# Designing a minibinder against the NAD/NADP transhydrogenase alpha subunit

A tyrosine stands where a helix gives way to a loop on the target, the NAD/NADP transhydrogenase alpha subunit from Pseudomonadota. A second tyrosine follows, then a polar stretch with two serines and an aspartate.

Target sequence, possibly a single domain: MPVTHFRVRWPDQSEVTCYSPSSVVSEFFVAGQDYALEEFMRLARQALTSASERVRAKYGYACSSAMDQLEQIENTATRFSAQPDATVRVLGFGR

Starting 90-residue binder: MSRREQIEKLIDHLQFLIESHPEDGNPRHLLNDEQGFARANGQEELAKELIERFERILKENAGDSYRSLYRKIRRAIRKKIKELRKELGQ

Modelled complex:
């Protein structure tokens, strides 16, 4: 269950490194692909919830850092919710 | 679970916390996650001193940046791992 970071480029061209406690997040995105904002958010919720579940399965508790990362992603996404055709690029993964 | 096994599991989780938490993230999540781990694994007594140490660091340095707090907590975790390994004879 290796810790994985994924890099994201938001519609304003800002780049952020997002945290996940599990490599399972790499199964939800294709590196280099652009996603419509709503599809990115659907996948991000699934990815980080799955990563938190991996922590719960191994250690018995829900990972608060994964849920905080999801909350940060949700908050950032609100800045772009009124933009038509807003896209988010998943740049890649790292440890 | 024997005390040795409890210590080994605690060490494994503490290493996971250091590896998994972003340096600029809110370090209260490290406290929350260790509390959750201790509760879920019946280790409240074994983890009590470390959790109190986390609480002191967060309280006494409330004006610090997240990065500064994280480094202090990481140092406390590394020190605890050394203490626990010493108890195991490693």
């Amino acid at each position: 269950m290796p810790v994985t970071h994924f890099r994201v480029r938001w519609p304003d061209q800002s780049e952020v490194t997002c945290y996940s406690p599990s490599s399972v997040v790499s199964e939800f995105f294709v590196a280099g692909q652009d996603y419509a904002l709503e599809e990115f958010m659907r996948l991000a919720r699934q990815a980080l919830t799955s990563a938190s579940e991996r922590v719960r399965a191994k250690y018995g508790y829900a990972c608060s850092s994964a849920m905080d990362q999801l909350e940060q992603i949700e908050n950032t996404a609100t800045r772009f919710s009124a933009q038509p055709d807003a896209t988010v690029r998943v740049l890649g993964f790292g440890r | 679970m024997s005390r040795r096994e409890q210590i080994e599991k605690l060490i494994d989780h503490l290493q996971f916390l250091i590896e998994s938490h972003p340096e600029d993230g809110n370090p209260r999540h490290l406290l929350n996650d260790e509390q959750g781990f201790a509760r879920a694994n019946g280790q409240e007594e074994l983890a009590k001193e470390l959790i109190e140490r986390f609480e002191r660091i967060l309280k006494e340095n409330a004006g610090d940046s997240y990065r500064s707090l994280y480094r202090k907590i990481r140092r406390a975790i590394r020190k605890k791992i050394k203490e626990l390994r010493k108890e195991l004879g490693q």

All structures and outcomes here come from computational prediction, and none has been measured.

At the start, H13 and F16 in the binder's first helix and F37 in its second gather around target Y59, with H13 and F37 also meeting Y61. Binder H29 and D33 face the polar stretch around target S64.

## Trial 1

What does N to I at position 32, in the binder's second helix, do?

Prediction: The variant outperforms the start in silico and becomes the best design so far. Both side chains only graze target S64, so the contacts do not explain the gain. Isoleucine may suit the helix better than asparagine does.

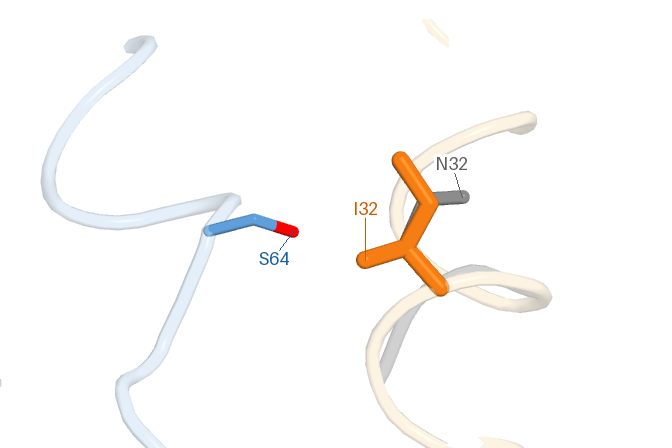
N to I at position 32 beside target S64, with the old side chain gray, the new one orange and the target blue. In every panel, a dashed line is a polar contact in that particular model; some don't hold up in repeat predictions, and the text doesn't count them.

## Trial 2

How does F to V at position 37, in the second helix, fare?

Prediction: It is inferior by the score to the best design so far, and F37 stays. Phenylalanine lies against target Y59 and Y61, whereas valine reaches only Y61, probably being too short to span both.

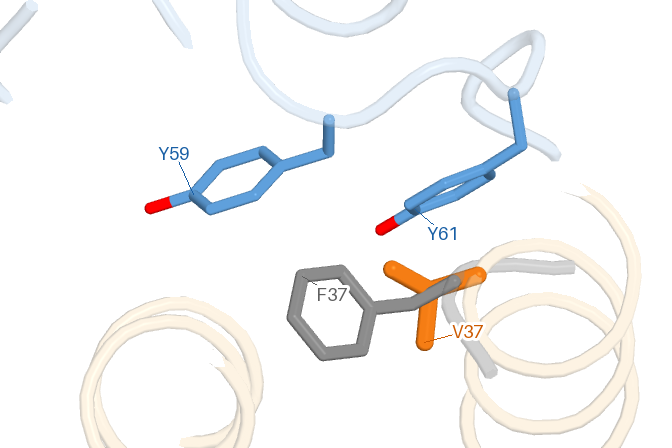
F to V at position 37, with target Y59 and Y61.

## Trial 3

What about F to I at position 37?

Prediction: This edit is predicted to destabilize the complex greatly and is dropped. Isoleucine still meets target Y59 and Y61, so contact alone cannot explain the loss. Together with valine, it suggests that these tyrosines prefer a flat ring to a branched side chain.

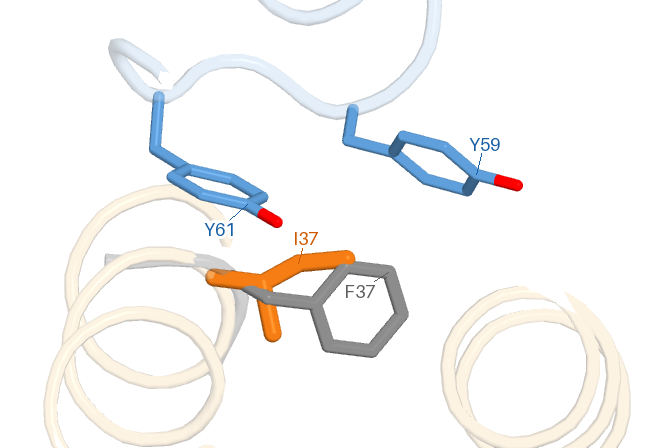
F to I at position 37, with target Y59 and Y61.

## Trial 4

What happens in the first helix with D to Y at position 12 and F to P at position 16?

Prediction: The pair underperforms badly in silico and is discarded. Beforehand, binder D12 hydrogen-bonds to target Y59, and F16 rests against target V3, P21, V55 and Y59. The variant cannot be placed reliably on the target. Proline may disrupt the helix, though neither edit is tested alone.

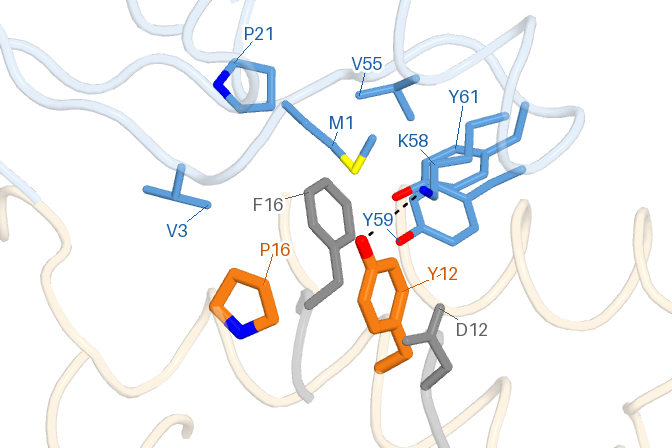
D to Y at position 12 and F to P at position 16, near target V3, P21, V55 and Y59.

## Trial 5

What follows from H to M at position 13 and F to M at position 37?

Prediction: The result is far inferior by the score, so neither is kept. Each original ring touches both target tyrosines, and H13 hydrogen-bonds to Y61. Now M13 meets only Y59 and M37 only Y61. These combined losses likely outweigh a new contact between binder D33 and target C63.

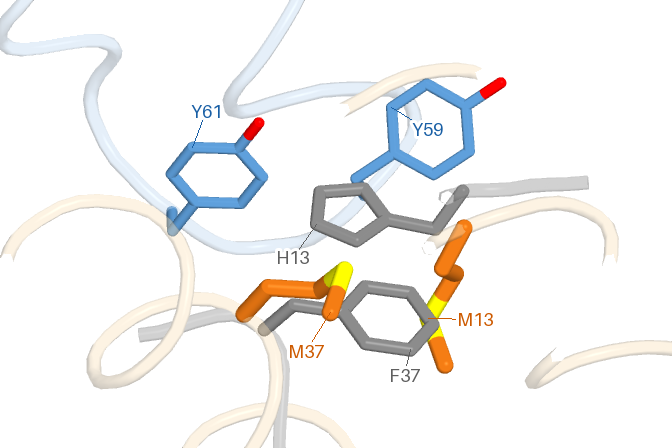
H to M at position 13 and F to M at position 37, with target Y59 and Y61.

## Trial 6

How does Y to N at position 70, in the fourth helix, compare?

Prediction: It performs about the same in silico and is not adopted. Neither residue makes lasting contact with the target. Binder H21 picks up a contact with target S65, to no evident benefit.

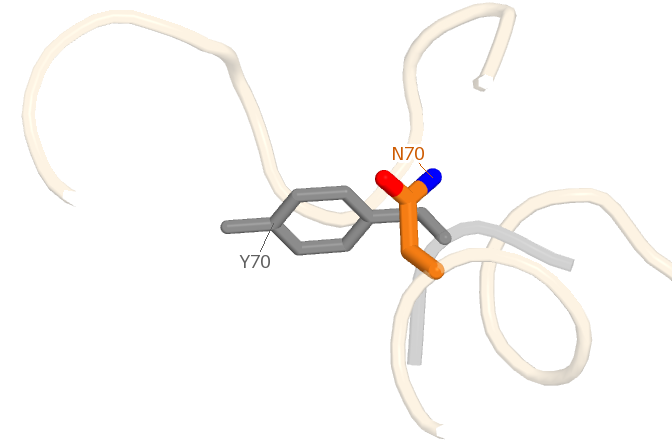
Y to N at position 70, with no target residue near enough to draw.

## Trial 7

What comes of E to W at position 19 and S to Y at position 20, ending the first helix?

Prediction: The pair is roughly level by the score and is not kept. Tryptophan settles against target V3, which glutamate only brushes. Tyrosine spreads over target V3, Y19, S20, P21 and S65 and hydrogen-bonds to the backbone of S65 and A66, but serine's backbone bond to target Y19 disappears. Broader contact need not improve a design.

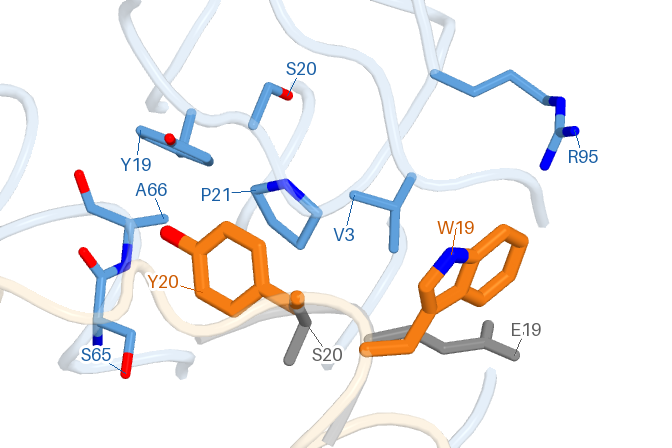
E to W at position 19 and S to Y at position 20, near target V3, Y19, P21, S65 and A66.

## Trial 8

What does E to L at position 19 do?

Prediction: It is predicted to stabilize the complex and is carried forward. Leucine lies against target V3, plausibly a better match for that nonpolar residue than charged glutamate. Other gains may contribute: the backbone of binder N26 hydrogen-bonds to target D68, while binder D33 touches target C63 and bonds to the S65 backbone.

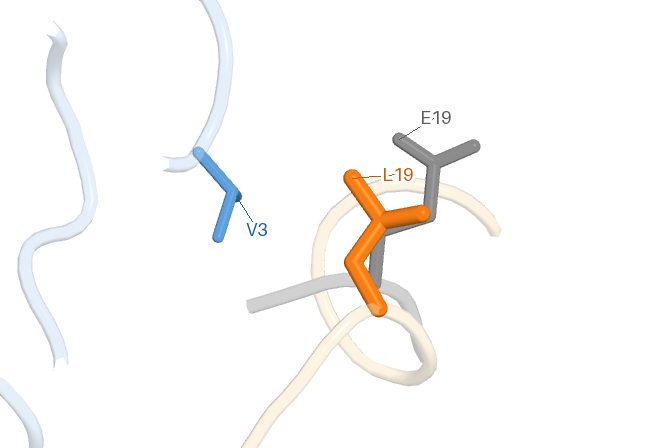
E to L at position 19, with target V3.

## Trial 9

What happens with I to N at position 32, restoring the starting residue?

Prediction: The reversal underperforms by a wide margin in silico, and I32 stays. Asparagine replaces isoleucine's packing against target S64 with a hydrogen bond. Meanwhile binder L19 and S20 lose their packing against target V3 and Y19, and binder N26 loses its bond to target D68. Isoleucine may therefore help seat the whole binder.

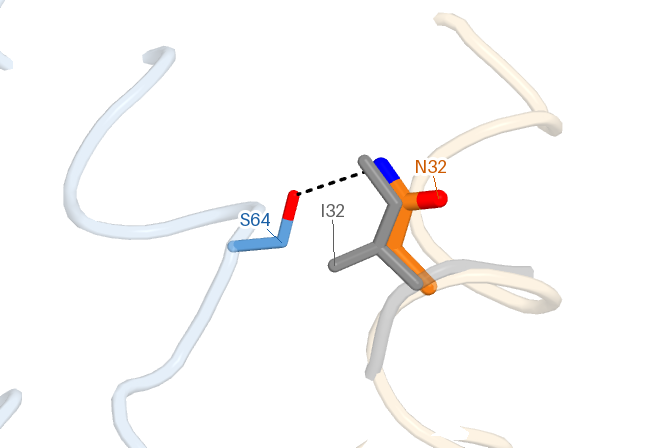
I to N at position 32, with target S64.

## Trial 10

How does D to M at position 33, in the second helix, fare?

Prediction: It is predicted to destabilize the complex severely and is rejected. Aspartate hydrogen-bonds to the backbone of target S64 and S65 and to the S65 side chain. Methionine touches target Y61, C63 and S65 but makes none of those bonds, which is probably the main cost. Binder N26 also releases target D68.

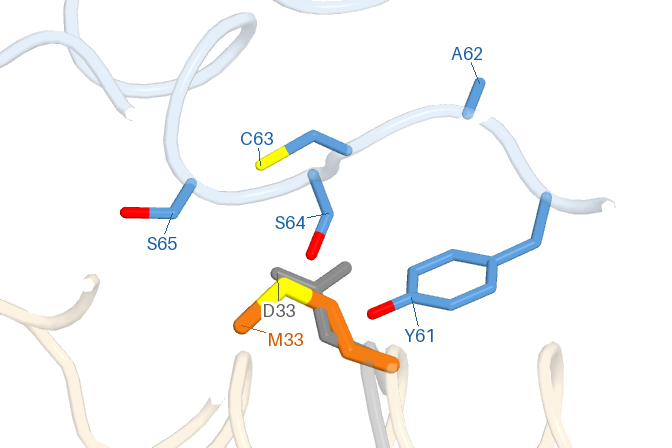
D to M at position 33, with target Y61 through S65.

## Trial 11

What about E to M at position 23, in a loop, and A to R at position 40, in the second helix?

Prediction: The pair is far inferior by the score and is set aside. Binder E23 only skims target T17 and Q72, while A40 sits against target G60. The variant has no dependable modelled placement. Arginine may be too bulky there, but its effect is not isolated.

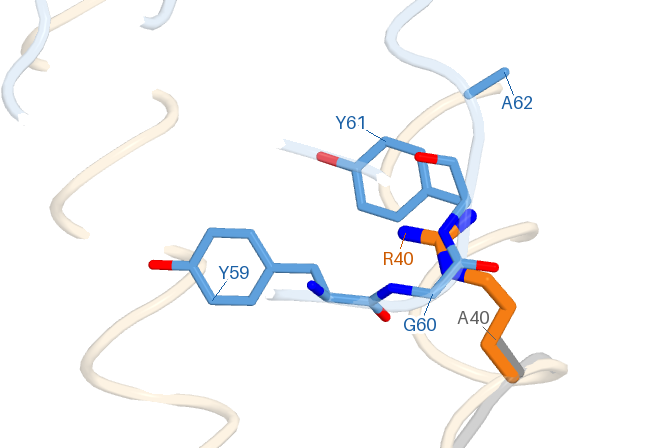
A to R at position 40, overlaid on the earlier design's pose, with target Y59 through A62.

## Trial 12

What does D to N at position 33 do?

Prediction: It underperforms in silico, so D33 remains. Asparagine keeps the contact with target Y61 and the bond to the S64 backbone but loses the bonds to S65. Binder F16 and L19 also lose packing around target V3. Given the similar shapes, aspartate's charge and second accepting oxygen seem to matter.

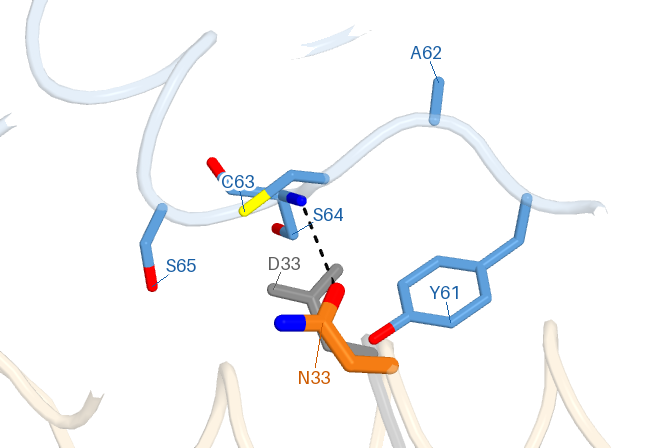
D to N at position 33, with target Y61 through S65.

## Trial 13

And D to Y at position 33?

Prediction: This is predicted to destabilize the complex greatly and is dropped. No trustworthy arrangement emerges, so the new contacts are unknown. A large ring probably cannot fit where aspartate bonds to the target backbone.

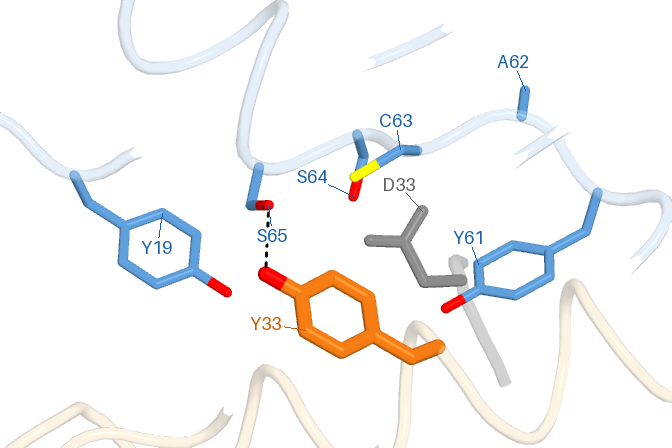
D to Y at position 33, with target Y19 and Y61 through S65.

## Trial 14

What follows from D to E at position 12 and L to D at position 19?

Prediction: The pair is inferior by the score and is not retained. Glutamate keeps D12's salt bridge with target K58 but loses its hydrogen bond to Y59. Aspartate at 19 scarcely reaches target V3, where leucine rests. Either change could be responsible.

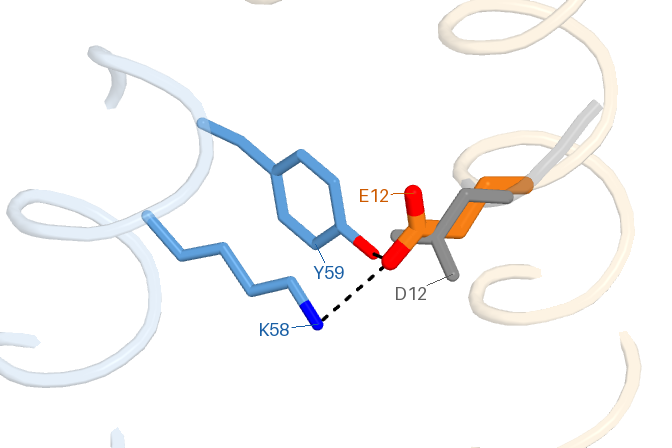
D to E at position 12, with target K58 and Y59.

## Trial 15

How do F to V at position 16 and H to N at position 21 fare together?

Prediction: The complex is predicted to be about as stable, and neither edit is adopted. Phenylalanine touches target M1, V3, P21, V55 and Y59, while valine keeps only Y59. Loop position 21 stays at the fringe of the interface. A new hydrogen bond from binder E23 to the target T17 backbone may compensate, or F16's wider reach may add little.

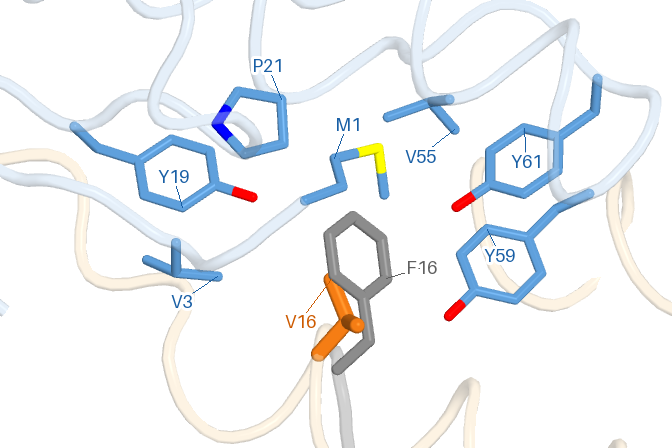
F to V at position 16, near target M1, V3, P21, V55 and Y59.

## Trial 16

What comes of L to E at position 19 and H to N at position 29?

Prediction: The pair outperforms the best design so far in silico and is kept. In the second helix, histidine touches target S64, S65 and D68 but hydrogen-bonds only to S64, whereas asparagine bonds to each. Glutamate gives up leucine's packing against target V3, and binder F16 and S20 lose some packing too. N29 is the likelier source of the gain, since leucine beats glutamate in trial 8, but it is never tested alone.

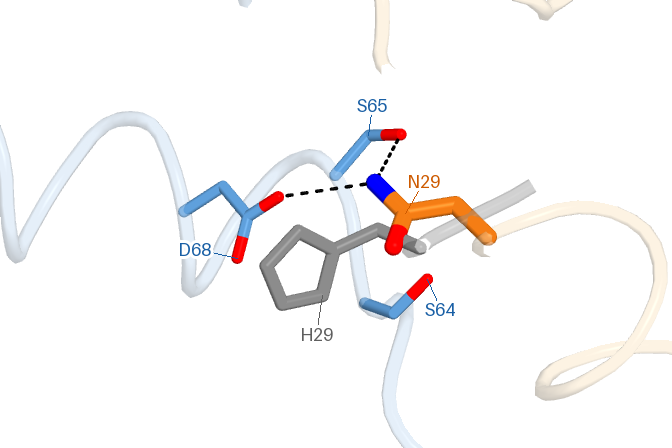
H to N at position 29, with target S64, S65 and D68.

## Which design is best overall?

The trial 16 design is far superior to the start by the score, and its interface is modelled with confidence. It carries I32 and N29, with position 19 back at glutamate.

Final sequence: MSRREQIEKLIDHLQFLIESHPEDGNPRNLLIDEQGFARANGQEELAKELIERFERILKENAGDSYRSLYRKIRRAIRKKIKELRKELGQ

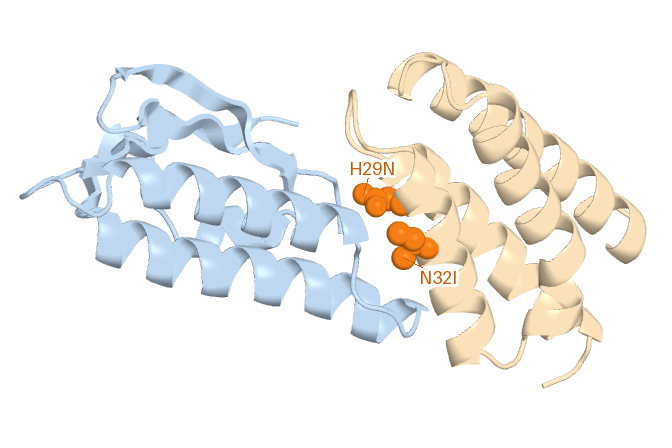
The final complex, with the target pale blue, the binder pale orange and side chains that differ from the start as orange spheres.

## What does this target want from a binder?

The predictions favor rings against target Y59 and Y61: phenylalanine at binder position 37 and, less certainly, histidine at 13. Around them, binder D12 and N41 hydrogen-bond to Y59, a nonpolar residue at 16 leans on it, and small A40 fits against target G60.

At target S64, S65 and D68, they favor compact hydrogen-bonding partners, most clearly aspartate at binder position 33 and probably asparagine at 29. Isoleucine is preferred to asparagine at 32, while leucine at 19 is helpful but dispensable.

The predictions argue against valine or isoleucine at 37 and neutral or bulky replacements at 33. Proline at 16 and arginine at 40 also look risky, though that evidence comes only from paired edits.